The target is the methylated-DNA/protein-cysteine methyltransferase of Hippea.

Target sequence: MSSKFFIDTPFDRFLVFDLNNGRIDRIFFSCQLEGQPLHGNLKRCVEYIFDSGDFSCFDYRLLNNSLISQKARMLQGFLISTKTGQTFSYSDVADKVFGSKNYARAVASMLRANPFVFFVACHRVLAKNGIGGYSAGVELKRKILKWEALKGDDYV

Starting binder sequence: DEELEDMLPALAEFIKEMGFSPAFAQVLLDLGRQNPAFLKAQADEDDPEFERLLRQFLRDRGLEDEFAGEADRPMGFSA

This is the structural model for those sequences.
């Protein structure tokens, strides 16, 4: 039986972790309290990330990728390797991950389906002419990017 | 030819990730095989040609109503 755990964020949203048998099935933003307060080592890591912008404490092996396609896992691996404050276009990501800008629309579809928002950092991928899409809403994406720009630049 | 080598596999991956019905997937693949401009448009973040060419293909074949639900789903970069 899965259980949900929430934590406040600096973005006027809760971040919710859907845990099942010690693995994370989903991470999503919510305006509502869902489940119980986050606790333990995961809580401490997430709080450290919000304070520092440093994601290195997070154990990405906790993510349950059983329902994600092979190519979506490749994209996830790339996004995990990116750093706070970096941004990329959809075409750049397609070229870097799949060797061809022709995959840009497939990349966009994979990003819309990202089950682990914030930590698999789809918010770092922007359209050529603007911010692009975000599953939790463009206004939230803008807040996260602003926060990352401050943290990634060593307190600009 | 090198560019063409990657274009159909990229379209197929897009189709897979969108989860389109087999019938609509075949429509997209047929269009891709028939129209190099459609394949080229899949990479273009600035140009609505991808969606325009799809709509025209459906219209020309009387398939707009059959696939309206799937064709109306966001396929671009702002959704």
């Amino acid at each position: 039986m899965s259980s949900k755990f929430f934590i406040d964020t600096p973005f006027d949203r809760f971040l919710v972790f859907d845990l099942n048998n010690g693995r994370i099935d989903r991470i999503f933003f919510s305006c509502q309290l869902e489940g119980q307060p986050l606790h333990g080592n995961l809580k401490r890591c997430v709080e450290y990330i919000f304070d520092s912008g440093d994601f290195s404490c997070f154990d990405y092996r906790l993510l349950n990728n059983s329902l994600i396609s092979q190519k979506a896992r490749m994209l996830q691996g790339f996004l995990i390797s990116t750093k706070t404050g970096q941004t990329f276009s959809y075409s750049d990501v397609a070229d870097k991950v799949f060797g061809s800008k022709n995959y840009a629309r497939a990349v966009a579809s994979m990003l819309r389906a990202n089950p682990f928002v914030f930590f698999v950092a789809c918010h770092r991928v922007l359209a050529k002419n603007g911010i692009g899409g975000y599953s939790a809403g463009v206004e939230l994406k803008r807040k996260i990017l602003k926060w990352e720009a401050l943290k990634g630049d060593d307190y600009v | 030819d090198e560019e063409l080598e990657d274009m159909l596999p990229a379209l197929a991956e897009f189709i897979k990730e969108m989860g389109f019905s087999p019938a609509f997937a075949q429509v997209l693949l047929d269009l891709g095989r028939q129209n190099p401009a459609f394949l080229k448009a899949q990479a273009d973040e600035d140009d609505p040609e991808f969606e325009r060419l799809l709509r025209q293909f459906l219209r020309d074949r009387g398939l707009e109503d059959e696939f309206a639900g799937e064709a109306d789903r966001p396929m671009g970069f702002s959704a």

All structures and effects on binding described here are computational predictions, not measurements.

The first candidate makes the binder edits E3→I, E17→W, E45→A and E51→K, and scores far below the starting design. No reliable complex is predicted. The edits remove side chains that hydrogen-bond to the target, E17 to S69 and E45 to S91 and the K128 backbone, but their separate effects are unknown. The starting design remains the current lead.

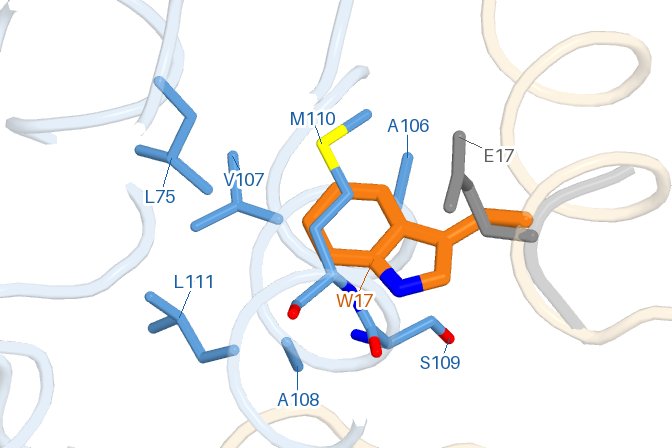
E17→W is overlaid on the earlier pose near target S109 and M110, with the old side chain gray, the new one orange and target residues blue. In every panel, a dashed line is a polar contact in that particular model; a bond that most other predictions lack is treated as absent in the text.

With E3→D, A23→D, Q42→M and P74→L, predicted binding is greatly reduced. Binder Q42 has a backbone hydrogen bond with target R105, whereas methionine only rests against that residue. The binder also shifts, and its E45 loses hold of target Y90 and S91, which may outweigh the contacts gained elsewhere.

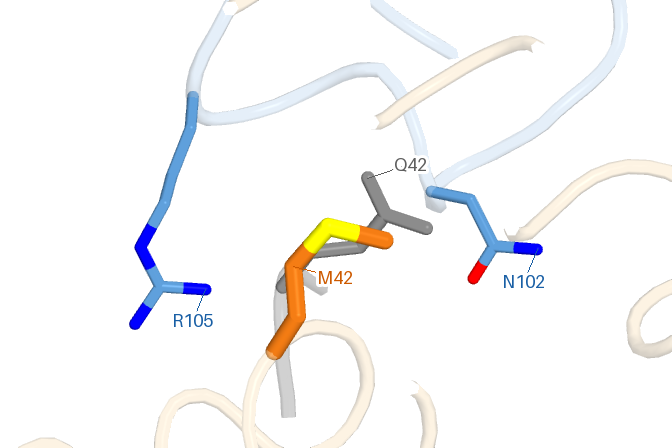
Q42→M is shown with target N102 and R105.

The pair M7→R and E45→V is predicted to be helpful. Binder position 7 only grazes target N102 before and after. At position 45, valine exchanges glutamate's hydrogen bonds for packing against target Y90, A104 and R105, while binder A43 gains a backbone hydrogen bond to target S91. A compact nonpolar group plausibly suits the ring, methyl group and aliphatic arginine stem of this patch. Both edits enter the current lead.

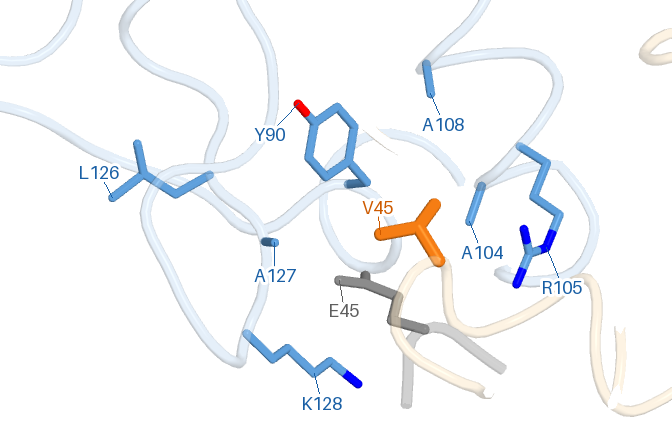
E45→V is shown among target Y90, A104, R105 and K128.

A candidate carrying R7→A, A10→S, E13→D and A43→L scores far below the current lead. Binder S10 adds a hydrogen bond to the target's N102 backbone, and D13 forms a salt bridge with target K71. However, the shorter aspartate no longer reaches target A106 and M110, and L43 lacks alanine's backbone bond to target S91. The new polar contacts apparently do not compensate.

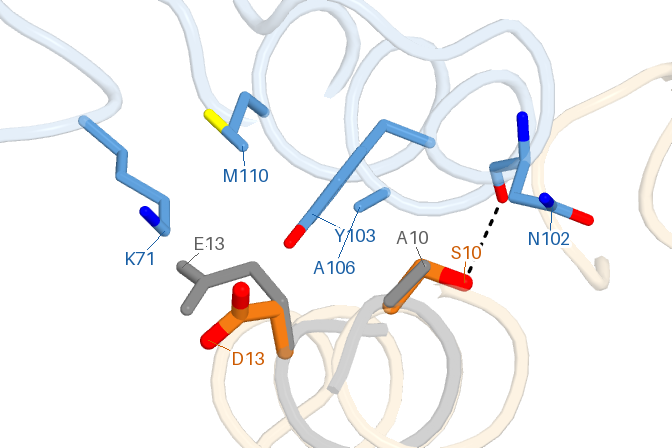
E13→D and A10→S appear with target K71, N102, Y103 and A106.

Combining the reversion V45→E with P74→L reduces predicted binding. Glutamate regains its hydrogen bonds to target S91 and K128 but gives up packing on A104 and R105, while leucine loses proline's marginal contact with target R112. This supports a preference for valine at position 45, although P74→L may contribute.

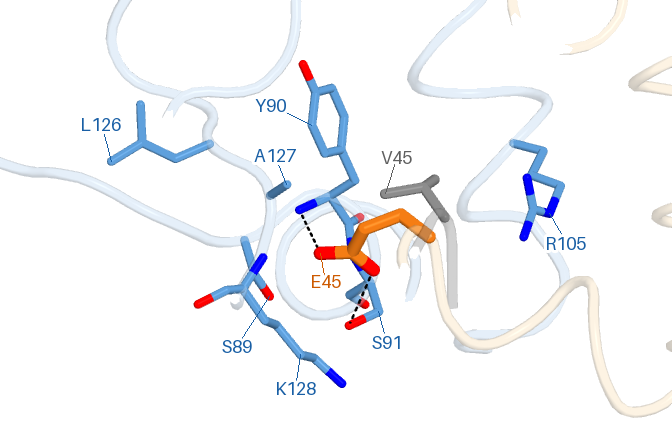
V45→E is drawn beside target Y90, S91, R105 and K128.

Together, M18→N, Q42→W, P74→D and G76→S are predicted to be very harmful. Binder N18 hydrogen-bonds to target S109 instead of packing there, and W42 engages target R105 where glutamine lay against N102. The backbone bond to target R112 passes from binder position 76 to 74. Backbone bonds from binder E17 to target S109 and from A43 to S91 disappear, suggesting a disturbance beyond the edited sites.

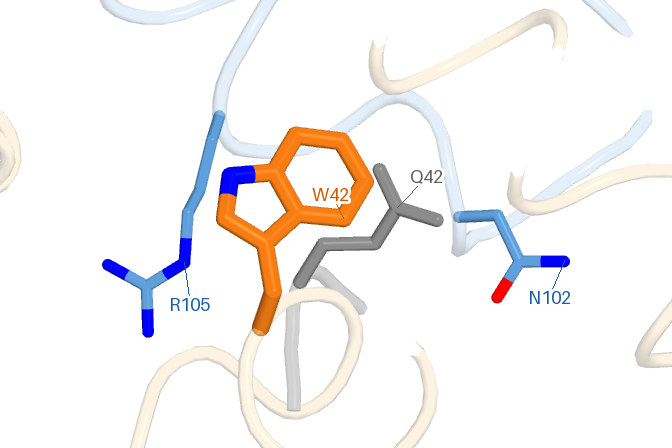
Q42→W is shown with target N102 and R105.

Predicted binding improves with D1→S, P9→I, E66→Q and G76→D, and all four pass into the current lead. The edited sites offer little explanation: positions 1 and 66 have no lasting target contact, position 9 only brushes target Y103, and D76 loses glycine's backbone bond to target R112. Attraction between aspartate and that arginine may help, as may new hydrogen bonds from binder D6 to target S100 and N102.

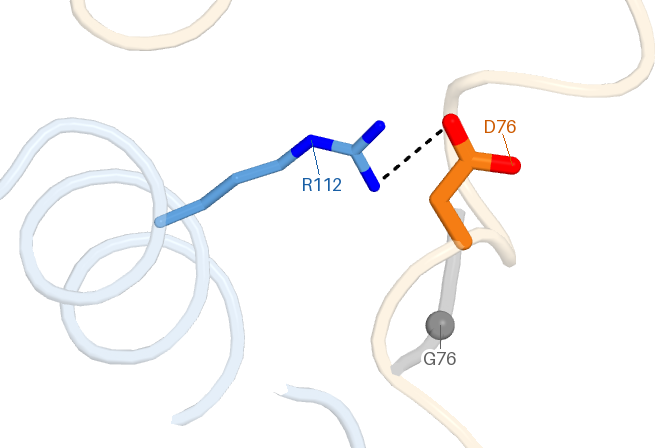
G76→D is shown with target R112.

The next candidate, with E3→D, A10→S, M18→D and D76→G, scores below the current lead. Binder S10 again bonds to the target's N102 backbone, and D18 gains a hydrogen bond to target S109 and a salt bridge with R112. Against this, binder E17 loses its backbone bond to S109, and A43 leaves target K101. Serine and aspartate also favor helices less than the residues they replace, a possible cost in the binder's first helix.

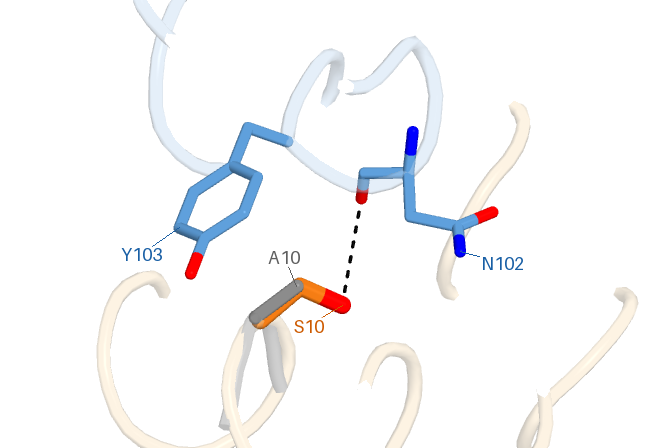
A10→S appears beside target N102 and Y103.

Introducing E17→P and F50→I sharply reduces predicted binding, and the binder cannot be placed with confidence. In the current lead, E17 makes a backbone bond with target S109 and lies against M110, while F50 rests on target R105. Proline, lacking an amide hydrogen, may distort the first helix, and isoleucine cannot offer arginine an aromatic face.

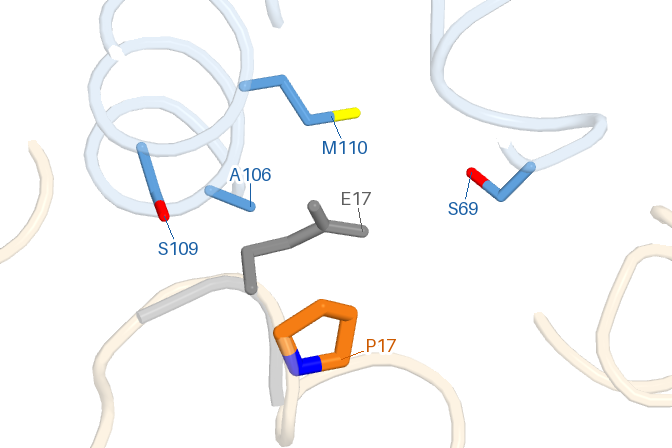
E17→P is drawn with target S69, S109 and M110.

The set D6→G, E13→Y, D47→I and F50→A is predicted to be strongly harmful, and yields no dependable pose. Glycine removes the side chain that bonds to target S100 and N102, alanine removes the ring against R105, and tyrosine adds bulk where glutamate fits against target K71, Y103 and A106. Any of these could matter.

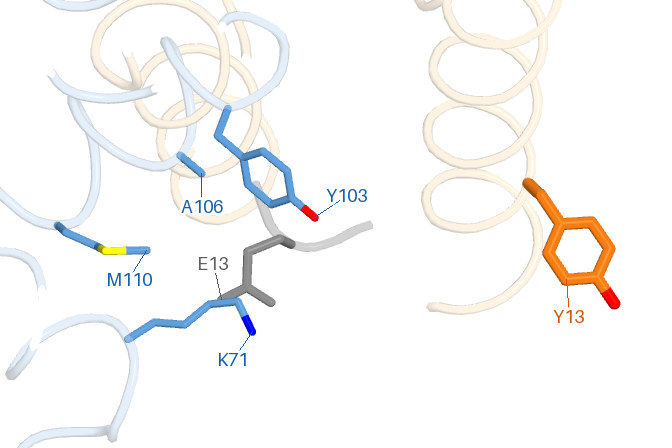
E13→Y is overlaid on the earlier pose beside target K71, Y103 and A106.

With A10→V, E13→Y, M18→H and P74→Y, the candidate scores far below the current lead. Its placement is too uncertain for new contacts to be read. Binder A10 normally sits against target N102 and Y103, and E13 shares Y103, so enlarging both may crowd this face of the helix.

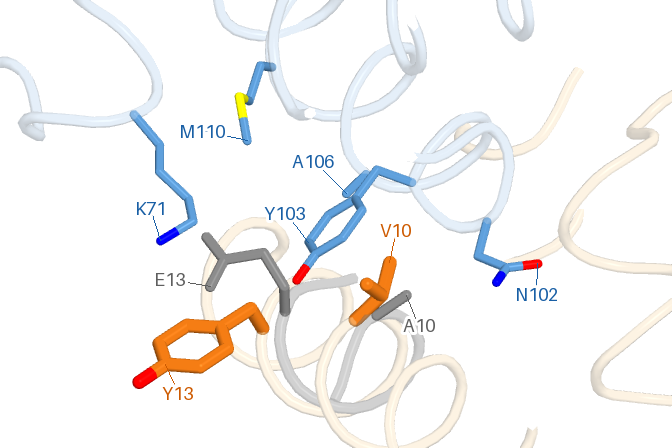
E13→Y and A10→V are laid onto the earlier pose near target K71, N102 and Y103.

Predicted binding falls steeply under A41→S, Q42→E, A43→M and F50→N, and no trustworthy complex emerges. Binder A41 and Q42 touch the target only lightly in the current lead. Enlarging A43 against target K101, or replacing the ring on target R105 with a small amide, therefore seems the likelier cause, though neither is isolated.

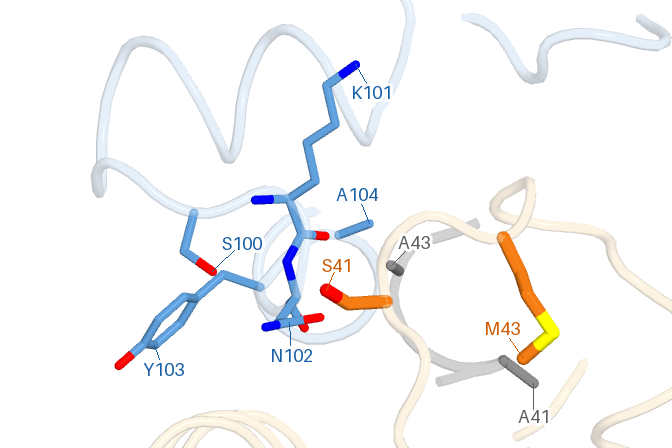
A41→S and A43→M are superimposed on the earlier pose near target K101 and N102.

A candidate bearing E13→Q, A41→W, F50→D and F77→E scores far below the current lead and has no credible bound arrangement. Binder F50 and F77, which lie against target R105 and A108 respectively, both become acids. Carboxylates are costly to bury and may be poor substitutes for these rings even near arginine, although the other edits confound the comparison.

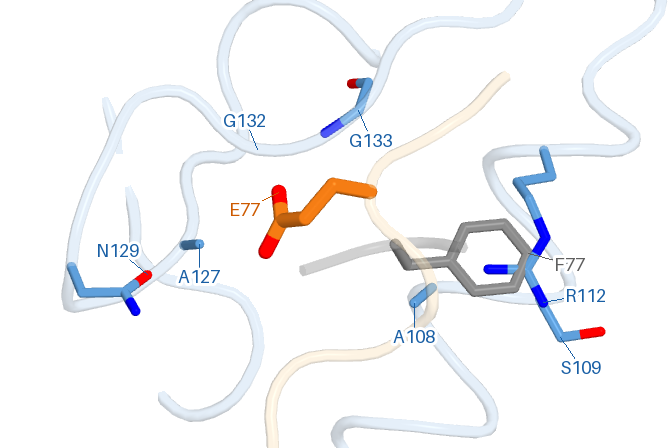
F77→E is shown with target A108, R112 and G133.

The edits N35→D, Q42→M, A43→F and E51→R greatly reduce predicted binding, leaving the binder's position unresolved. Binder N35 and E51 have no persistent target contact, and Q42 is peripheral. A43 sits directly against target K101, where a phenyl ring may be too large.

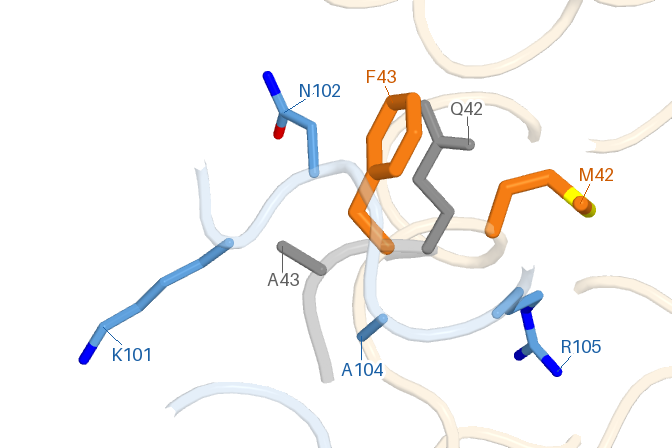
A43→F and Q42→M appear with target K101, N102 and R105.

Pairing D47→N with F50→L is predicted to be very harmful. Leucine still meets target R105, but binder position 47 loses its slight contact with that residue, and the binder shifts, shedding contacts with target K101, S109 and N129. R105 may favor an aromatic partner, a nearby negative charge, or both.

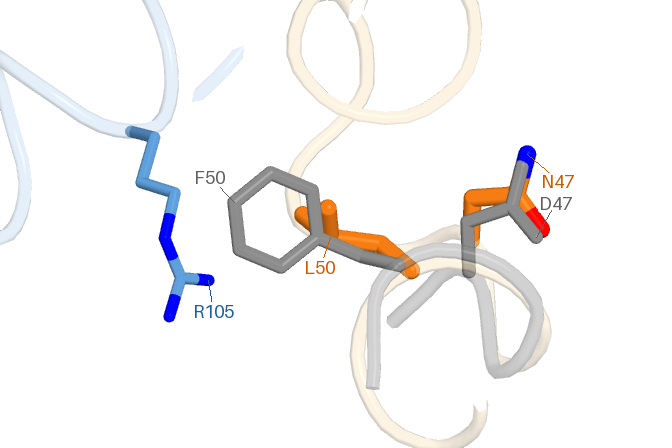
F50→L and D47→N are drawn with target R105.

The combination of A10→F and F14→L scores far below the current lead. Binder F10 extends to target S100, while the hydrogen bonds from binder E3 and D6 to the target's S100–N102 stretch vanish. L14 keeps target R105 but loses A106 and S109. The helix seems to fit better with the small residue at 10 and the ring at 14.

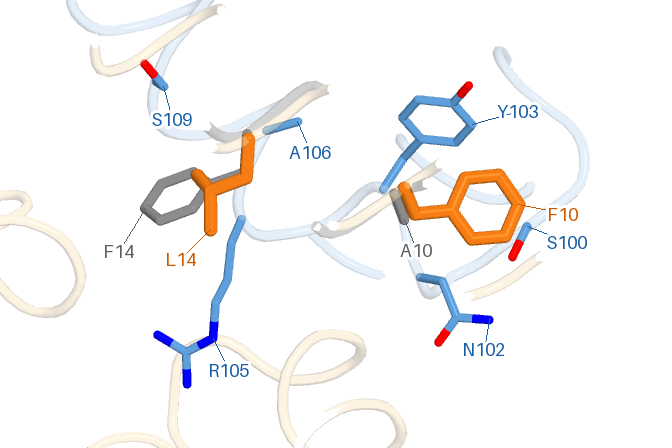
A10→F and F14→L are shown with target S100, N102, Y103, R105 and A106.

When E13→N and D46→N are made together, predicted binding is much reduced. Binder N13 retains target K71 and Y103 but loses A106, as aspartate did. N46 stays against target N129 without aspartate's hydrogen bonds to the K128 and N129 backbone. Each edit also removes a negative charge near a target lysine, so reach, hydrogen bonding and charge may all contribute.

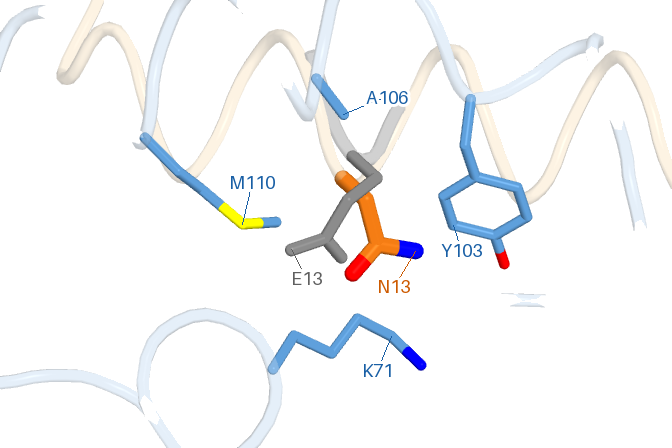
E13→N appears among target K71, Y103, A106 and M110.

The edits R7→M and F77→I are predicted to be harmless, with no clear gain, so the current lead stands. Methionine loosens the contact with target N102. Isoleucine keeps target A108 and adds packing on Y90 and a bond between its backbone and that of G133. An aromatic ring thus appears dispensable at binder position 77.

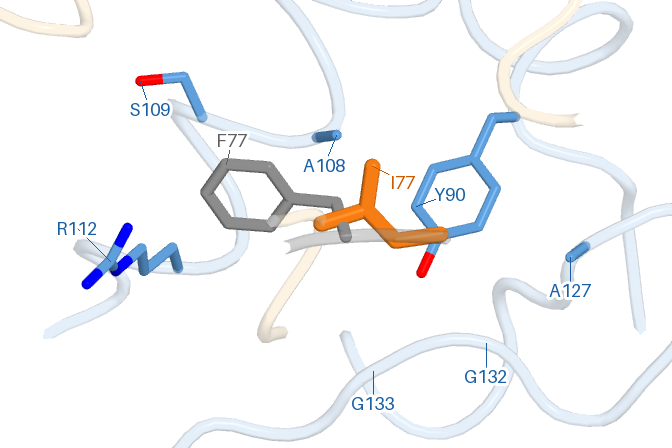
F77→I is drawn with target Y90, A108 and G133.

A candidate with R7→A and M18→A scores above the current lead and replaces it. The alanines only skim target N102 and S109, where the longer side chains packed. Binder P74 gains a backbone bond to target R105, but binder E3 and D6 lose their hydrogen bonds, so the contacts do not readily explain the gain. Alanine's preference for helices is one possible reason.

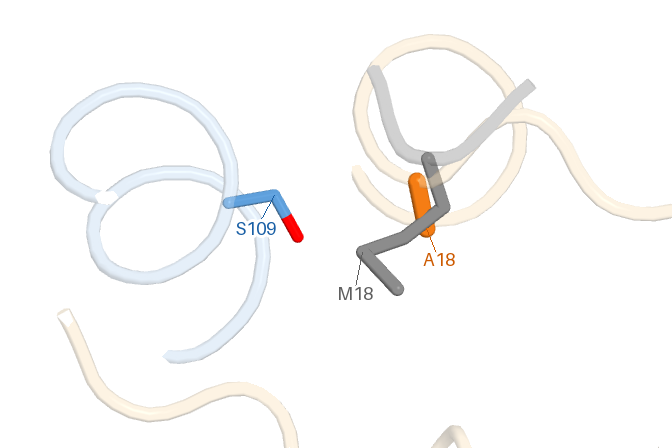
M18→A is shown beside target S109.

This candidate is the best overall, with a confidently modelled interface and predicted binding far above that of the starting design. Its net edits are D1→S, M7→A, P9→I, M18→A, E45→V, E66→Q and G76→D.

Final binder sequence: SEELEDALIALAEFIKEAGFSPAFAQVLLDLGRQNPAFLKAQADVDDPEFERLLRQFLRDRGLEDQFAGEADRPMDFSA

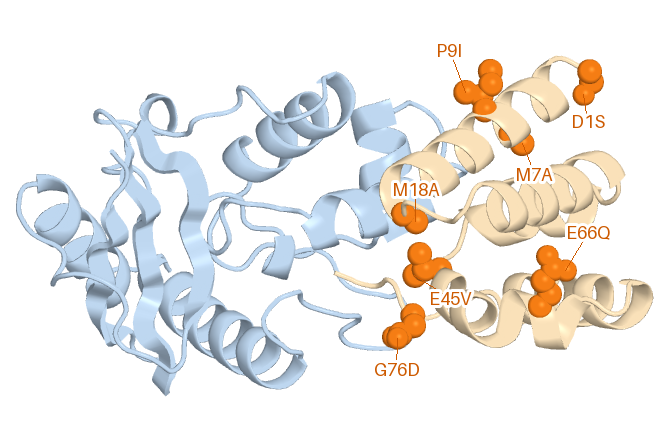
The final complex is shown with the target pale blue, the binder pale orange and side chains that differ from the start as orange spheres.

Because every candidate combines edits, preferences at single positions remain inferences. Along the binder's first helix, the predictions favor a small A10 against target N102 and Y103, an E13 long enough to span K71, Y103 and A106, an aromatic F14 over R105 and A106, and E17 against M110. Alanine suffices at positions 7 and 18. In the middle of the binder, they favor a small A43 by target S91 and K101, a compact nonpolar V45 on Y90, A104 and R105, and D46 to hydrogen-bond with the K128 and N129 backbone. Binder F50 is best kept against target R105, since every candidate replacing it scores far lower, while position 77 accepts either phenylalanine or isoleucine against target A108.

The predictions disfavor candidates that add bulk at binder positions 10 or 43, shorten or enlarge E13, put proline at 17, or replace the interface phenylalanines with polar residues. They also give little reward for extra hydrogen bonds or salt bridges gained at the expense of existing packing and backbone contacts.